A Two-Helix Binder Against a Bet v I Family Protein

One tyrosine stands out on this target. It sits in a helix close to the end of the chain and offers a binder two things at once: an aromatic ring to pack against and a hydroxyl group that can hydrogen bond. The target is a Bet v I/Major latex protein domain-containing protein from Acereae, and the binder is a 64-residue minibinder. Structures and outcomes alike are computed, not measured, so a real experiment could disagree with any of them.

Target sequence: MSKCGKVSADVEIKSPGDKFHEMVACKPYLLSKCSPEAIQTVDLLEGQWGKQGYIACWNFSFDGKPSKNTTIAEELDFKNKSGTWKTIEGNLTELYKNFKIILQVTSSEENGSSLAKWTLEYEKLNDNAPDPTTMLQILVDYGKRADAYLTQALLQCN

Starting binder sequence: MTKEEKIAELQAQLSQAEDNFVKAMRLAEKAESPEDKKTAGKSASENYKRMEELEQQIKEVRNQ

Backbone model:
């Protein structure tokens, strides 16, 4: 049986898809400041936010324990609203290699809303490694909070 | 002022706008009256716009 795995989840978003993609790709640290329960900080280690190749350290809670995920932004495509972040260090490397977080934002023709698809691609280091569904849920929840904050921030208030 | 000094100044202003945005969003989440929620939401929107302006200015300085 292949050790390679892939899990995905869709999140309907109400904010503009380009703004959602931009916040995740260029300002991930901002959302963690607003909602630190799952992701406490995102620190830039090398490069520039929003530029392909940046390296960031994500400090998050996993099952109540502090965890780290250091990623490189392997591909950022602002025209197609996609991004790929590859794990290069951290707790995920105990279970997986070639671990990638992939975001693809697409517009829905039906309602004019957008859909954010999170995909995790990975290779299990052993057959007992679980699929990373808890990490996928963290990203889904992070995306929902990003959408809520963008929706609020883009309101015109009197 | 050097390029690096200008970027550092803009980054400090951005950090302040981000802090103000976070405060406003937290106030909006905790607000119990519609009026307080609207006031906090307006502050969040104003700070978000300021953040976007500062990010654009930093980008422009870096491309000089």
């Amino acid at each position: 049986m292949s050790k390679c795995g892939k899990v995905s989840a869709d999140v309907e978003i109400k904010s503009p898809g380009d703004k959602f993609h931009e916040m995740v790709a260029c300002k991930p640290y901002l959302l963690s400041k607003c909602s630190p329960e799952a992701i406490q900080t995102v620190d830039l280690l090398e490069g520039q936010w929003g530029k392909q190749g940046y390296i960031a350290c994500w400090n998050f809670s996993f099952d109540g324990k502090p965890s780290k995920n250091t990623t490189i932004a392997e591909e950022l495509d602002f025209k197609n609203k996609s991004g790929t972040w590859k794990t290069i260090e951290g707790n995920l490397t105990e279970l997986y290699k070639n671990f990638k977080i992939i975001l693809q934002v697409t517009s829905s023709e039906e309602n004019g809303s957008s859909l954010a698809k999170w995909t995790l691609e990975y290779e299990k280091l052993n057959d007992n490694a679980p699929d990373p569904t808890t990490m996928l849920q963290i990203l889904v929840d992070y995306g929902k909070r990003a959408d809520a904050y963008l929706t609020q921030a883009l309101l015109q208030c009197n | 002022m050097t390029k690096e000094e200008k970027i550092a100044e803009l980054q400090a202003q951005l950090s302040q706008a981000e802090d103000n945005f976070v405060k406003a969003m937290r106030l909006a989440e905790k607000a119990e009256s519609p009026e307080d929620k609207k006031t906090a939401g307006k502050s969040a929107s104003e700070n978000y716009k300021r953040m976007e302006e500062l990010e654009q200015q930093i980008k422009e300085v870096r491309n000089q």

That tyrosine is the target's Tyr149. Around it lie greasy residues (Leu30, Cys34, Leu150, Ala153) and a rim of lysines (Lys19, Lys27, Lys33). The binder meets this surface with two helices. In helix 1, Glu18, Phe21, Val22, Met25, Arg26 and Glu29 face the target; in helix 2, Ser45, Tyr48, Glu52 and Glu55 do most of the work. Each question below changes the best design so far, and a variant takes its place only if it is predicted to be better.

1. Binder Tyr48, in helix 2, packs on the target's Leu150, Ala153 and Leu154. Tyr48Phe removes only its hydroxyl. I'd be much obliged if you could tell me whether this mutation improves the binder's affinity for the target. Prediction: No, affinity is about steady, and the starting design stays in place. Phe48 packs on the same three residues. The likely reason is that the aromatic ring does the work here, since the hydroxyl had no hydrogen bond to the target to lose.

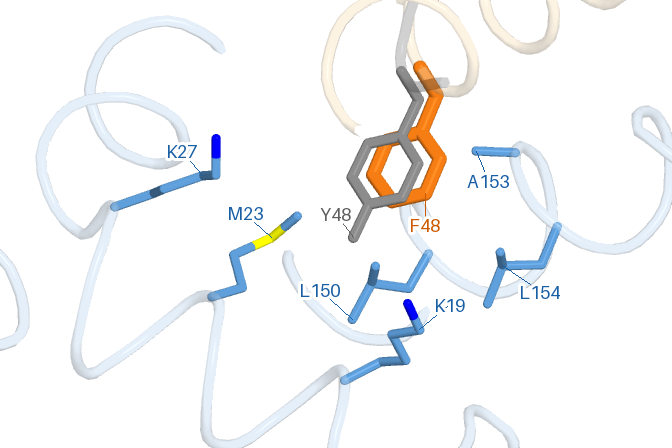
Close-up of Tyr48Phe with the old side chain in gray, the new one in orange and the target's Lys19, Met23, Lys27, Leu150, Ala153 and Leu154 in blue. Dashes in these pictures mark polar contacts in a single prediction; the description keeps to bonds found in a majority of the models.

2. Three mutations come together: Phe21Asn and Glu29Gln in helix 1, and Ser45Trp in helix 2. Phe21 packs on the target's Leu30 and Ala153, Glu29 hydrogen bonds to Tyr149 and packs on it, and Ser45 hydrogen bonds to the backbone of Ala153. Would this variant hurt how the binder sticks to the target? Prediction: Yes, it is expected to hurt badly, and it is dropped. The model finds no trustworthy placement for the new side chains, so their contacts cannot be read. One inference is that a small polar asparagine poorly replaces a greasy ring beside Leu30, but the three mutations cannot be told apart.

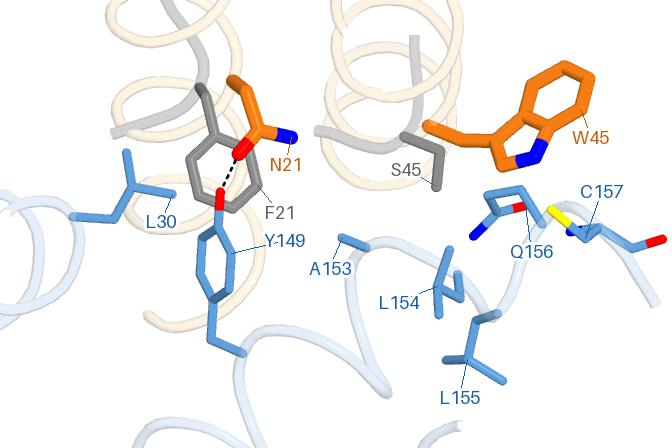
Close-up of Ser45Trp and Phe21Asn with the target's Leu30, Tyr149, Ala153, Leu154, Leu155, Gln156 and Cys157.

3. Glu18, in helix 1, hydrogen bonds to the target's Tyr29 and packs on Tyr29 and Leu30. Glu55, in helix 2, packs on Lys27. Does the pair Glu18Ile and Glu55Gln strengthen or weaken the complex with the target? Prediction: Weakens it, by a large margin, so the best design so far is unchanged. The binding pose is too uncertain to show new contacts. Both mutations remove a negative charge near the target's lysines, and isoleucine cannot hydrogen bond to Tyr29; either loss may contribute.

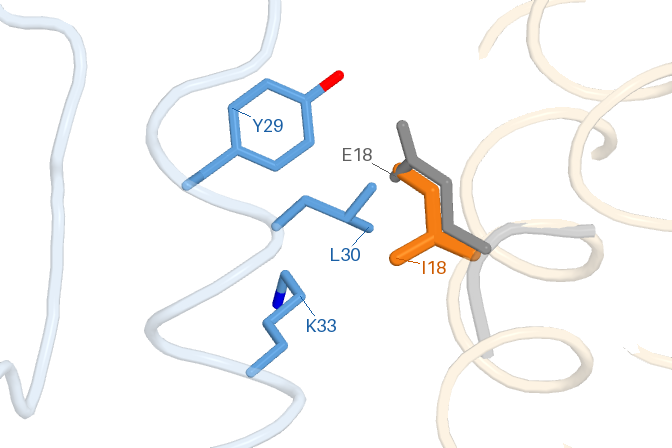
Close-up of Glu18Ile with the target's Tyr29, Leu30 and Lys33.

4. The next variant changes helix 2 three times: Lys42Ala, Glu52Leu and Glu55Lys. Lys42 has no steady contact with the target. Glu52 forms a salt bridge with the target's Lys19, though it also lies near the like-charged Glu22, and Glu55 packs on Lys27. Could you kindly say whether these mutations improve affinity? Prediction: No, affinity drops sharply, and the variant is set aside. No dependable pose emerges. A plausible reason is charge: leucine cannot pair with Lys19, and a lysine at position 55 would face another lysine.

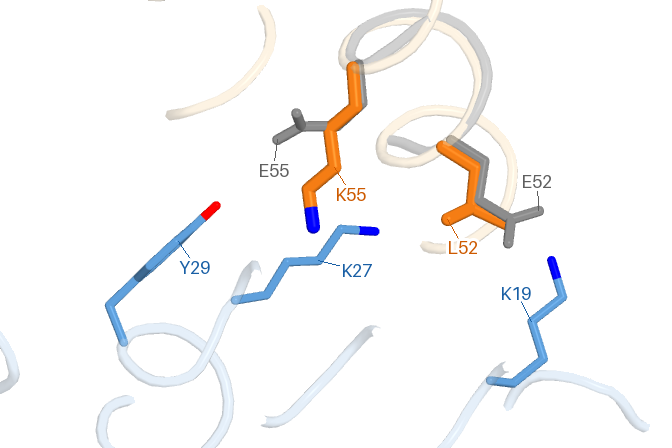
Close-up of Glu55Lys and Glu52Leu, laid onto the earlier design's pose, with the target's Lys19, Lys27 and Tyr29.

5. Met51, in helix 2, only grazes the target's Lys27 and Leu30, and Lys42 still has no steady partner. Would Lys42Gln together with Met51Phe hurt how this binder sticks to the target? Prediction: Yes, it is predicted to hurt, so neither mutation is kept. Phe51 does pack on Lys27 and Leu30, while Gln42 finds no steady contact. Elsewhere, Glu18 loses its hydrogen bond to the target's Tyr29. Perhaps the extra greasy packing does not repay that lost polar contact, though the two mutations are not separated.

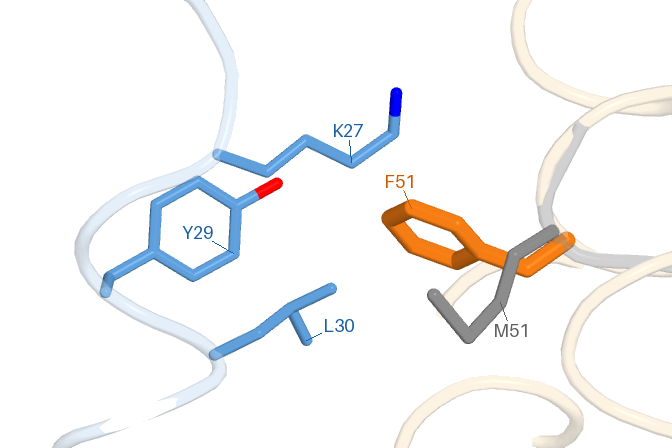
Close-up of Met51Phe with the target's Lys27, Tyr29 and Leu30.

6. Ala28, in helix 1, and Thr39, in helix 2, both lack steady contacts with the target. Does the pair Ala28Leu and Thr39Arg strengthen or weaken the complex? Prediction: Strengthens it. Both mutations are carried forward in the new best design so far. Leu28 now packs on the target's Gln152, whereas Arg39 still touches nothing steadily. Binder Met25 also picks up packing on Cys34 and Ala153, while Glu55 loses its packing on Lys27. Leucine's larger side chain probably covers more of the target, but the share owed to each mutation is unknown.

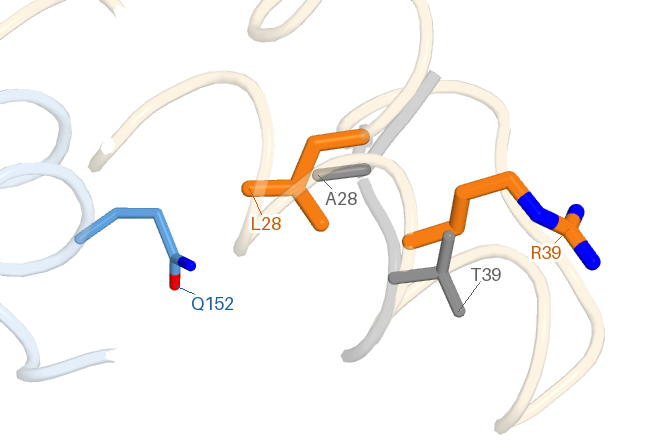
Close-up of Ala28Leu and Thr39Arg with the target's Gln152.

7. Arg26, in helix 1, hydrogen bonds to the backbone of the target's Lys33. Lys23, in the same helix, has no steady contact, and Gly41, in helix 2, only brushes Gln152 and Cys157. Do Lys23Arg, Arg26Phe and Gly41Leu, taken together, improve affinity for the target? Prediction: No, affinity drops, and the best design so far stands. Leu41 packs on Gln152 and Gln156, but Phe26 and Arg23 make no steady contact. Met25 also loses its packing on Cys34 and Ala153. Phenylalanine's side chain cannot hydrogen bond as arginine's did, which may be part of the cost.

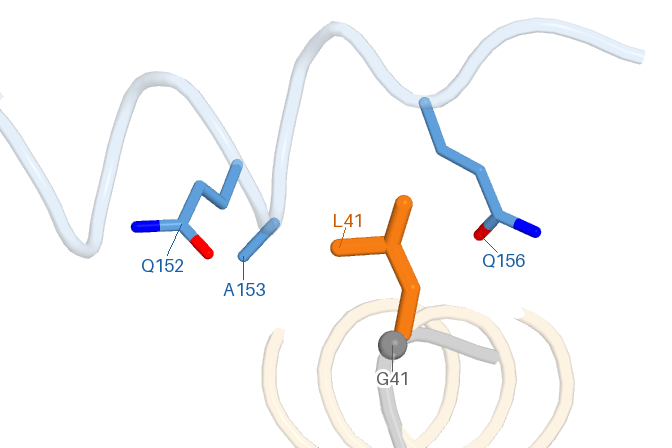
Close-up of Gly41Leu with the target's Gln152, Ala153 and Gln156.

8. Glu29 hydrogen bonds to the target's Tyr149 and packs on it. Ser45 now hydrogen bonds to the backbone of Gln152, Ala153 and Leu155. Would Glu29Asp plus Ser45Ala hurt the binder's hold on the target? Prediction: Yes, some harm is expected, and the variant is not adopted. Asp29 keeps the hydrogen bond to Tyr149 but not the packing. Ala45 packs on Ala153 and Gln156 but loses the hydrogen bonds. Aspartate is shorter than glutamate and alanine is not polar, so both changes could matter; the variant does not say which one does.

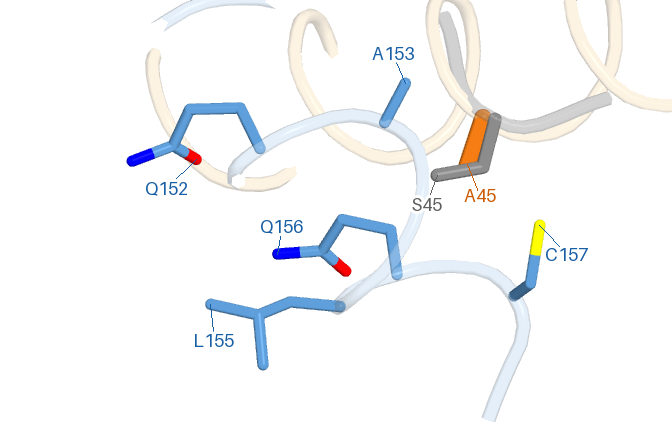
Close-up of Ser45Ala with the target's Gln152, Ala153, Leu155, Gln156 and Cys157.

9. Consider Glu18Leu, Asp19Glu and Ser45His together. Glu18 hydrogen bonds to the target's Tyr29 and packs on Tyr29 and Leu30, Asp19 comes just within reach of Lys33, and Ser45 has its three backbone hydrogen bonds. Is the complex stronger or weaker for it? Prediction: Much weaker, and nothing is carried forward. Leu18 packs on Tyr29 and Lys33, Glu19 has no steady contact, and His45 keeps only the hydrogen bond to the backbone of Ala153 while packing on Leu154 and Cys157. Leucine's inability to hydrogen bond to Tyr29 is one likely factor among three mutations.

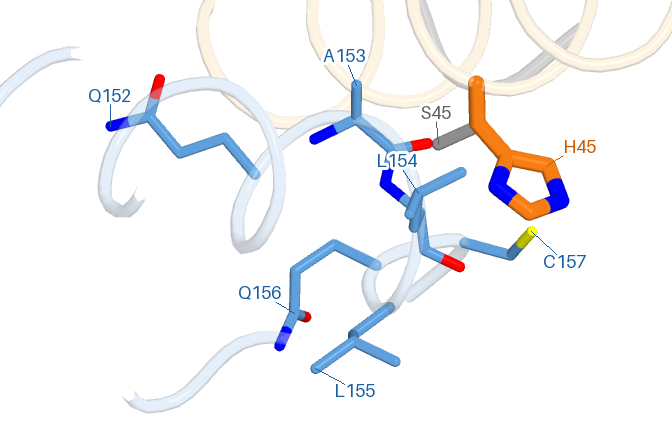
Close-up of Ser45His with the target's Gln152, Ala153, Leu154, Leu155, Gln156 and Cys157.

10. Phe21 packs on the target's Leu30 and Ala153, and its helix 1 neighbor Asp19 has only a marginal contact with Lys33. Please say whether Asp19Tyr with Phe21Trp improves affinity. Prediction: No, affinity drops a great deal, and the variant is rejected. Trp21 packs on Met23, Leu30, Cys34 and Tyr149, yet loses Ala153, and Tyr19 touches nothing steadily. Met25 loses Ala153 too, and Ser45 loses two of its backbone hydrogen bonds. The larger tryptophan may disturb its neighbors, although the contacts alone do not explain so large a drop.

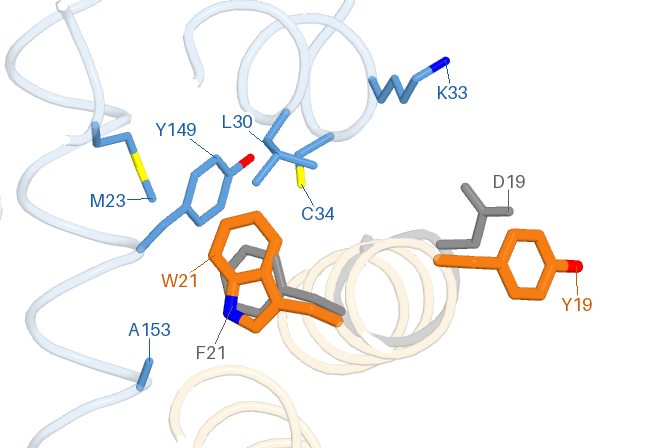
Close-up of Phe21Trp and Asp19Tyr with the target's Met23, Leu30, Lys33, Cys34, Tyr149 and Ala153.

11. Here Met25Ile and Glu29Asn in helix 1 join Lys42Gln in helix 2. Met25 packs on the target's Cys34, Tyr149, Gln152 and Ala153, Glu29 hydrogen bonds to Tyr149 and packs on it, and Lys42 packs on Cys157. Would this variant hurt binding? Prediction: No, it should actually help, and all three mutations enter the new best design so far. Ile25 packs on only Cys34 and Tyr149, and Asn29 and Gln42 make marginal contacts. Tyr48 gains packing on Met23, but Ser45 loses two backbone hydrogen bonds. The contacts do not explain the gain, and it cannot be pinned on any one mutation.

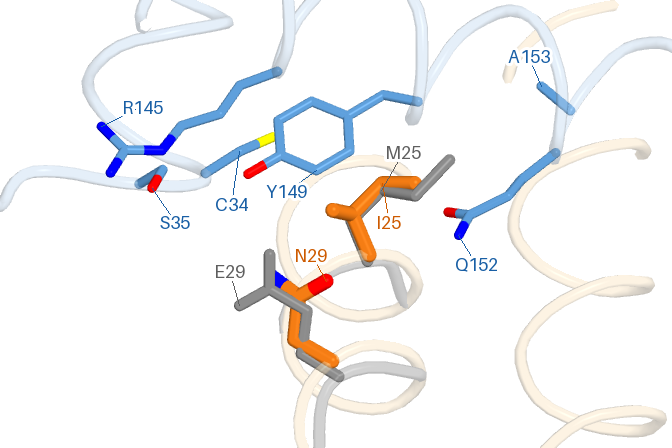
Close-up of Met25Ile and Glu29Asn with the target's Cys34, Ser35, Arg145, Tyr149, Gln152 and Ala153.

12. Three helix 2 mutations follow: Ser45Ala, Tyr48Ser and Glu55Tyr. Ser45 hydrogen bonds to the backbone of the target's Ala153 and packs on Ala153 and Gln156. Tyr48 packs on Lys19, Met23, Leu150, Ala153 and Leu154, and Glu55 forms a salt bridge with Lys27. Does this variant strengthen or weaken the complex? Prediction: Weakens it severely, so the best design so far remains. The model gives no reliable view of the new contacts. Serine is far smaller than tyrosine and has no ring to fill the same space, a likely but unisolated cause.

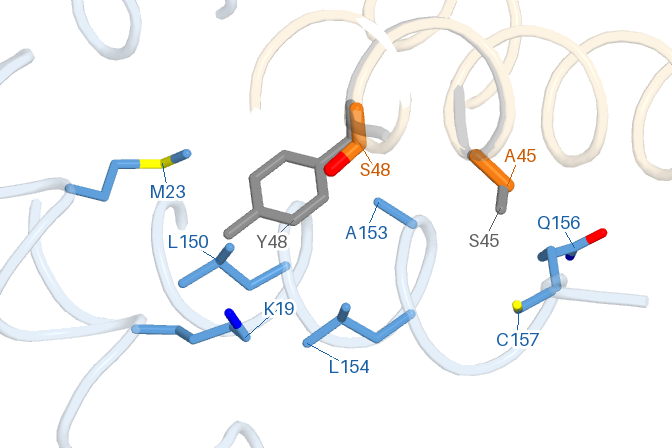
Close-up of Tyr48Ser and Ser45Ala, laid onto the earlier design's pose, with the target's Lys19, Met23, Leu150, Ala153, Leu154, Gln156 and Cys157.

13. Glu18 now has a salt bridge with the target's Lys27 as well as its hydrogen bond to Tyr29 and its packing on Tyr29 and Leu30. Met51 packs on Lys27 and Leu30, and Glu52 pairs with Lys19. Would Glu18Asp, Met51Leu and Glu52Thr together raise affinity for the target? Prediction: No, a large drop in affinity is expected, and the variant is discarded. Its pose is too unsure to interpret. Threonine has no charge to pair with Lys19, which may account for some of the loss.

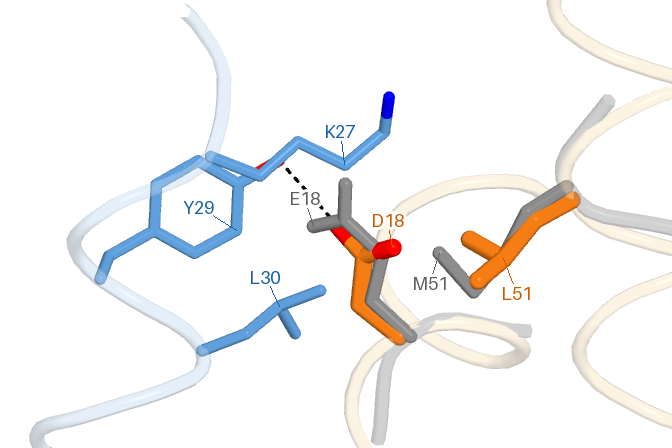
Close-up of Glu18Asp and Met51Leu with the target's Lys27, Tyr29 and Leu30.

14. Phe21 packs on the target's Leu30 and Cys34, Ile25 packs on Cys34 and Tyr149, and Gly41 barely meets Gln156. Would Phe21Trp, Ile25Met and Gly41Leu hurt how the binder sticks? Prediction: Yes, it is predicted to hurt, and the mutations are not kept. Yet the new side chains reach further: Trp21 to Met23, Leu30, Cys34 and Tyr149, Met25 to Gln152 as well as its old partners, and Leu41 to Gln152 and Gln156. Meanwhile Val22, Ser45 and Tyr48 each lose a packing contact. Added bulk may crowd these neighbors, but the contacts leave the result largely unexplained.

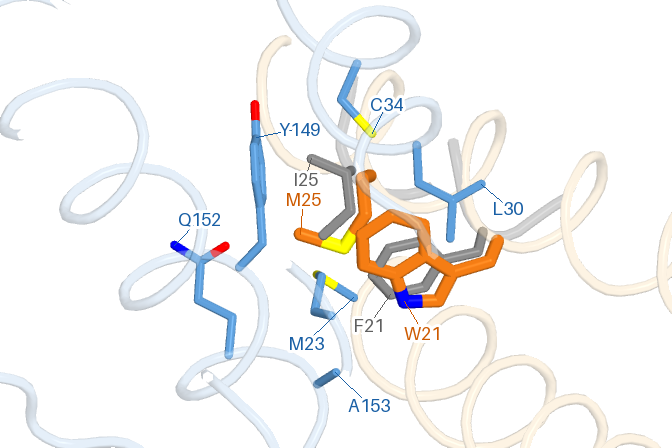
Close-up of Phe21Trp and Ile25Met with the target's Met23, Leu30, Cys34, Tyr149, Gln152 and Ala153.

15. Now take Ile25Val in helix 1 with Gln42Met and Ser45Ala in helix 2. Ile25 packs on the target's Cys34 and Tyr149, Gln42 just reaches Gln156, and Ser45 hydrogen bonds to the backbone of Ala153 and packs on Ala153 and Gln156. Is the complex strengthened or weakened? Prediction: Weakened, so the best design so far holds its place. Val25 keeps both partners, Met42 is no closer to Gln156, and Ala45 packs only on Ala153. Valine is slightly smaller than isoleucine and may fill the site less well, but no single cause stands out.

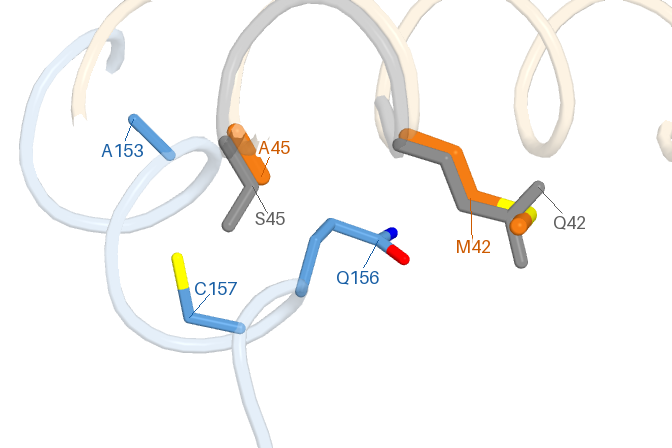
Close-up of Ser45Ala and Gln42Met with the target's Ala153, Gln156 and Cys157.

16. Asn29, in helix 1, makes only slight contact with the target's Cys34 and Tyr149. Can you tell me whether Asn29Gln, on its own, improves affinity? Prediction: Yes, affinity improves, and Gln29 is carried forward in the new best design so far. It hydrogen bonds to both the backbone of Cys34 and Tyr149. Arg26 gains packing on Pro36, although Phe21 and Val22 lose some of theirs. Glutamine has the same amide group on a longer side chain, which probably lets it reach partners that asparagine misses.

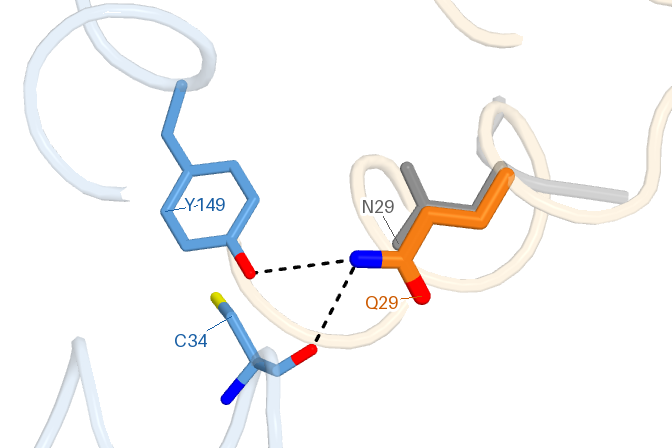
Close-up of Asn29Gln with the target's Cys34 and Tyr149.

17. Glu35 has no steady contact with the target, Gln42 has a marginal one with Gln156, and Ser45 hydrogen bonds to the backbone of Ala153 and packs on Gln156. All three are in helix 2. Would Glu35Ser, Gln42Lys and Ser45Ala hurt binding? Prediction: No, there is likely no real effect, and the best design so far is retained. Ser35 and Lys42 change little at the interface. Ala45 loses the hydrogen bond but packs on Ala153 and Gln156, which may offset the loss.

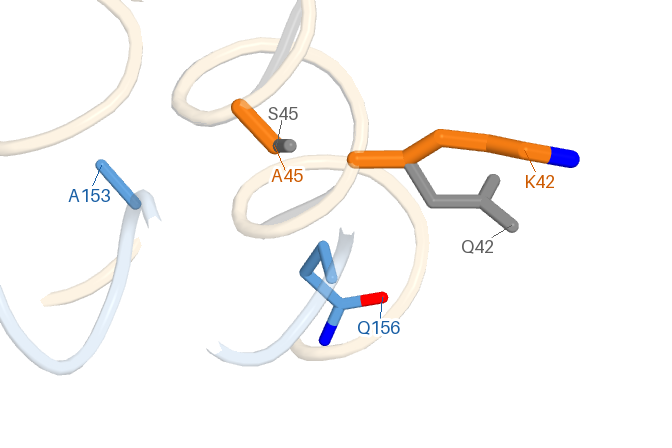
Close-up of Ser45Ala and Gln42Lys with the target's Ala153 and Gln156.

18. Ala44, in helix 2, only skims the target's Ala153. Does Ala44Gly, made alone, strengthen or weaken the complex? Prediction: Weakens it, and alanine stays. Gly44 has the same marginal contact, so position 44 itself offers no explanation. The one listed loss is elsewhere, in the salt bridge between binder Glu18 and the target's Lys27. Losing that charge pairing may contribute, but why this mutation would cause it is unclear.

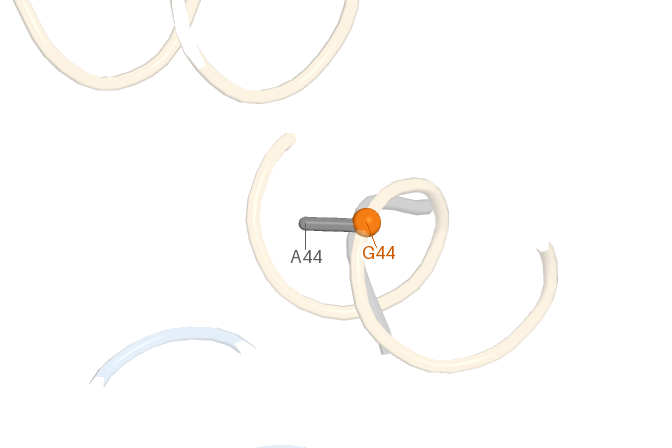
Close-up of Ala44Gly, where no target residue is close enough to be drawn.

The overall best is the variant from question 16, predicted to be far better than the starting design. It carries Met25Ile, Ala28Leu, Glu29Gln, Thr39Arg and Lys42Gln.

Final binder sequence: MTKEEKIAELQAQLSQAEDNFVKAIRLLQKAESPEDKKRAGQSASENYKRMEELEQQIKEVRNQ

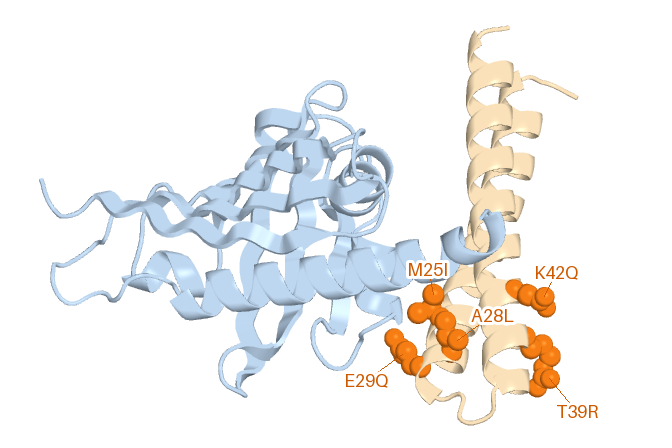
The whole final complex, with the target in pale blue, the binder in pale orange and the side chains that differ from the start as orange spheres.

What does this target want from a binder? The predictions favor a greasy core with polar and charged contacts around it. At position 48, an aromatic ring suits the pocket formed by Met23, Leu150, Ala153 and Leu154; phenylalanine matches tyrosine, while the variant with serine fares far worse. At position 21, phenylalanine is the safest choice seen, since the variants with asparagine or tryptophan all lose ground. Isoleucine at 25 and leucine at 28 belong to the final design, but both arrived with other mutations.

Position 29 gives the clearest lesson: glutamine beats asparagine when nothing else changes, with predicted hydrogen bonds to Tyr149 and the backbone of Cys34. Near the lysines, the predictions favor keeping glutamate at 18, 52 and 55, where it can pair with Lys27 and Lys19. Every variant that replaces one of these fares far worse, though always alongside other mutations.

It also seems wise to avoid glycine at 44, and to be wary of leucine at 41 and of replacing Met51 or Arg26, although those last cautions rest on combined changes. Serine at 45 looks less critical, because one variant with alanine there holds steady. Finally, more contacts do not guarantee a better prediction: tryptophan at 21 gains partners and still loses overall.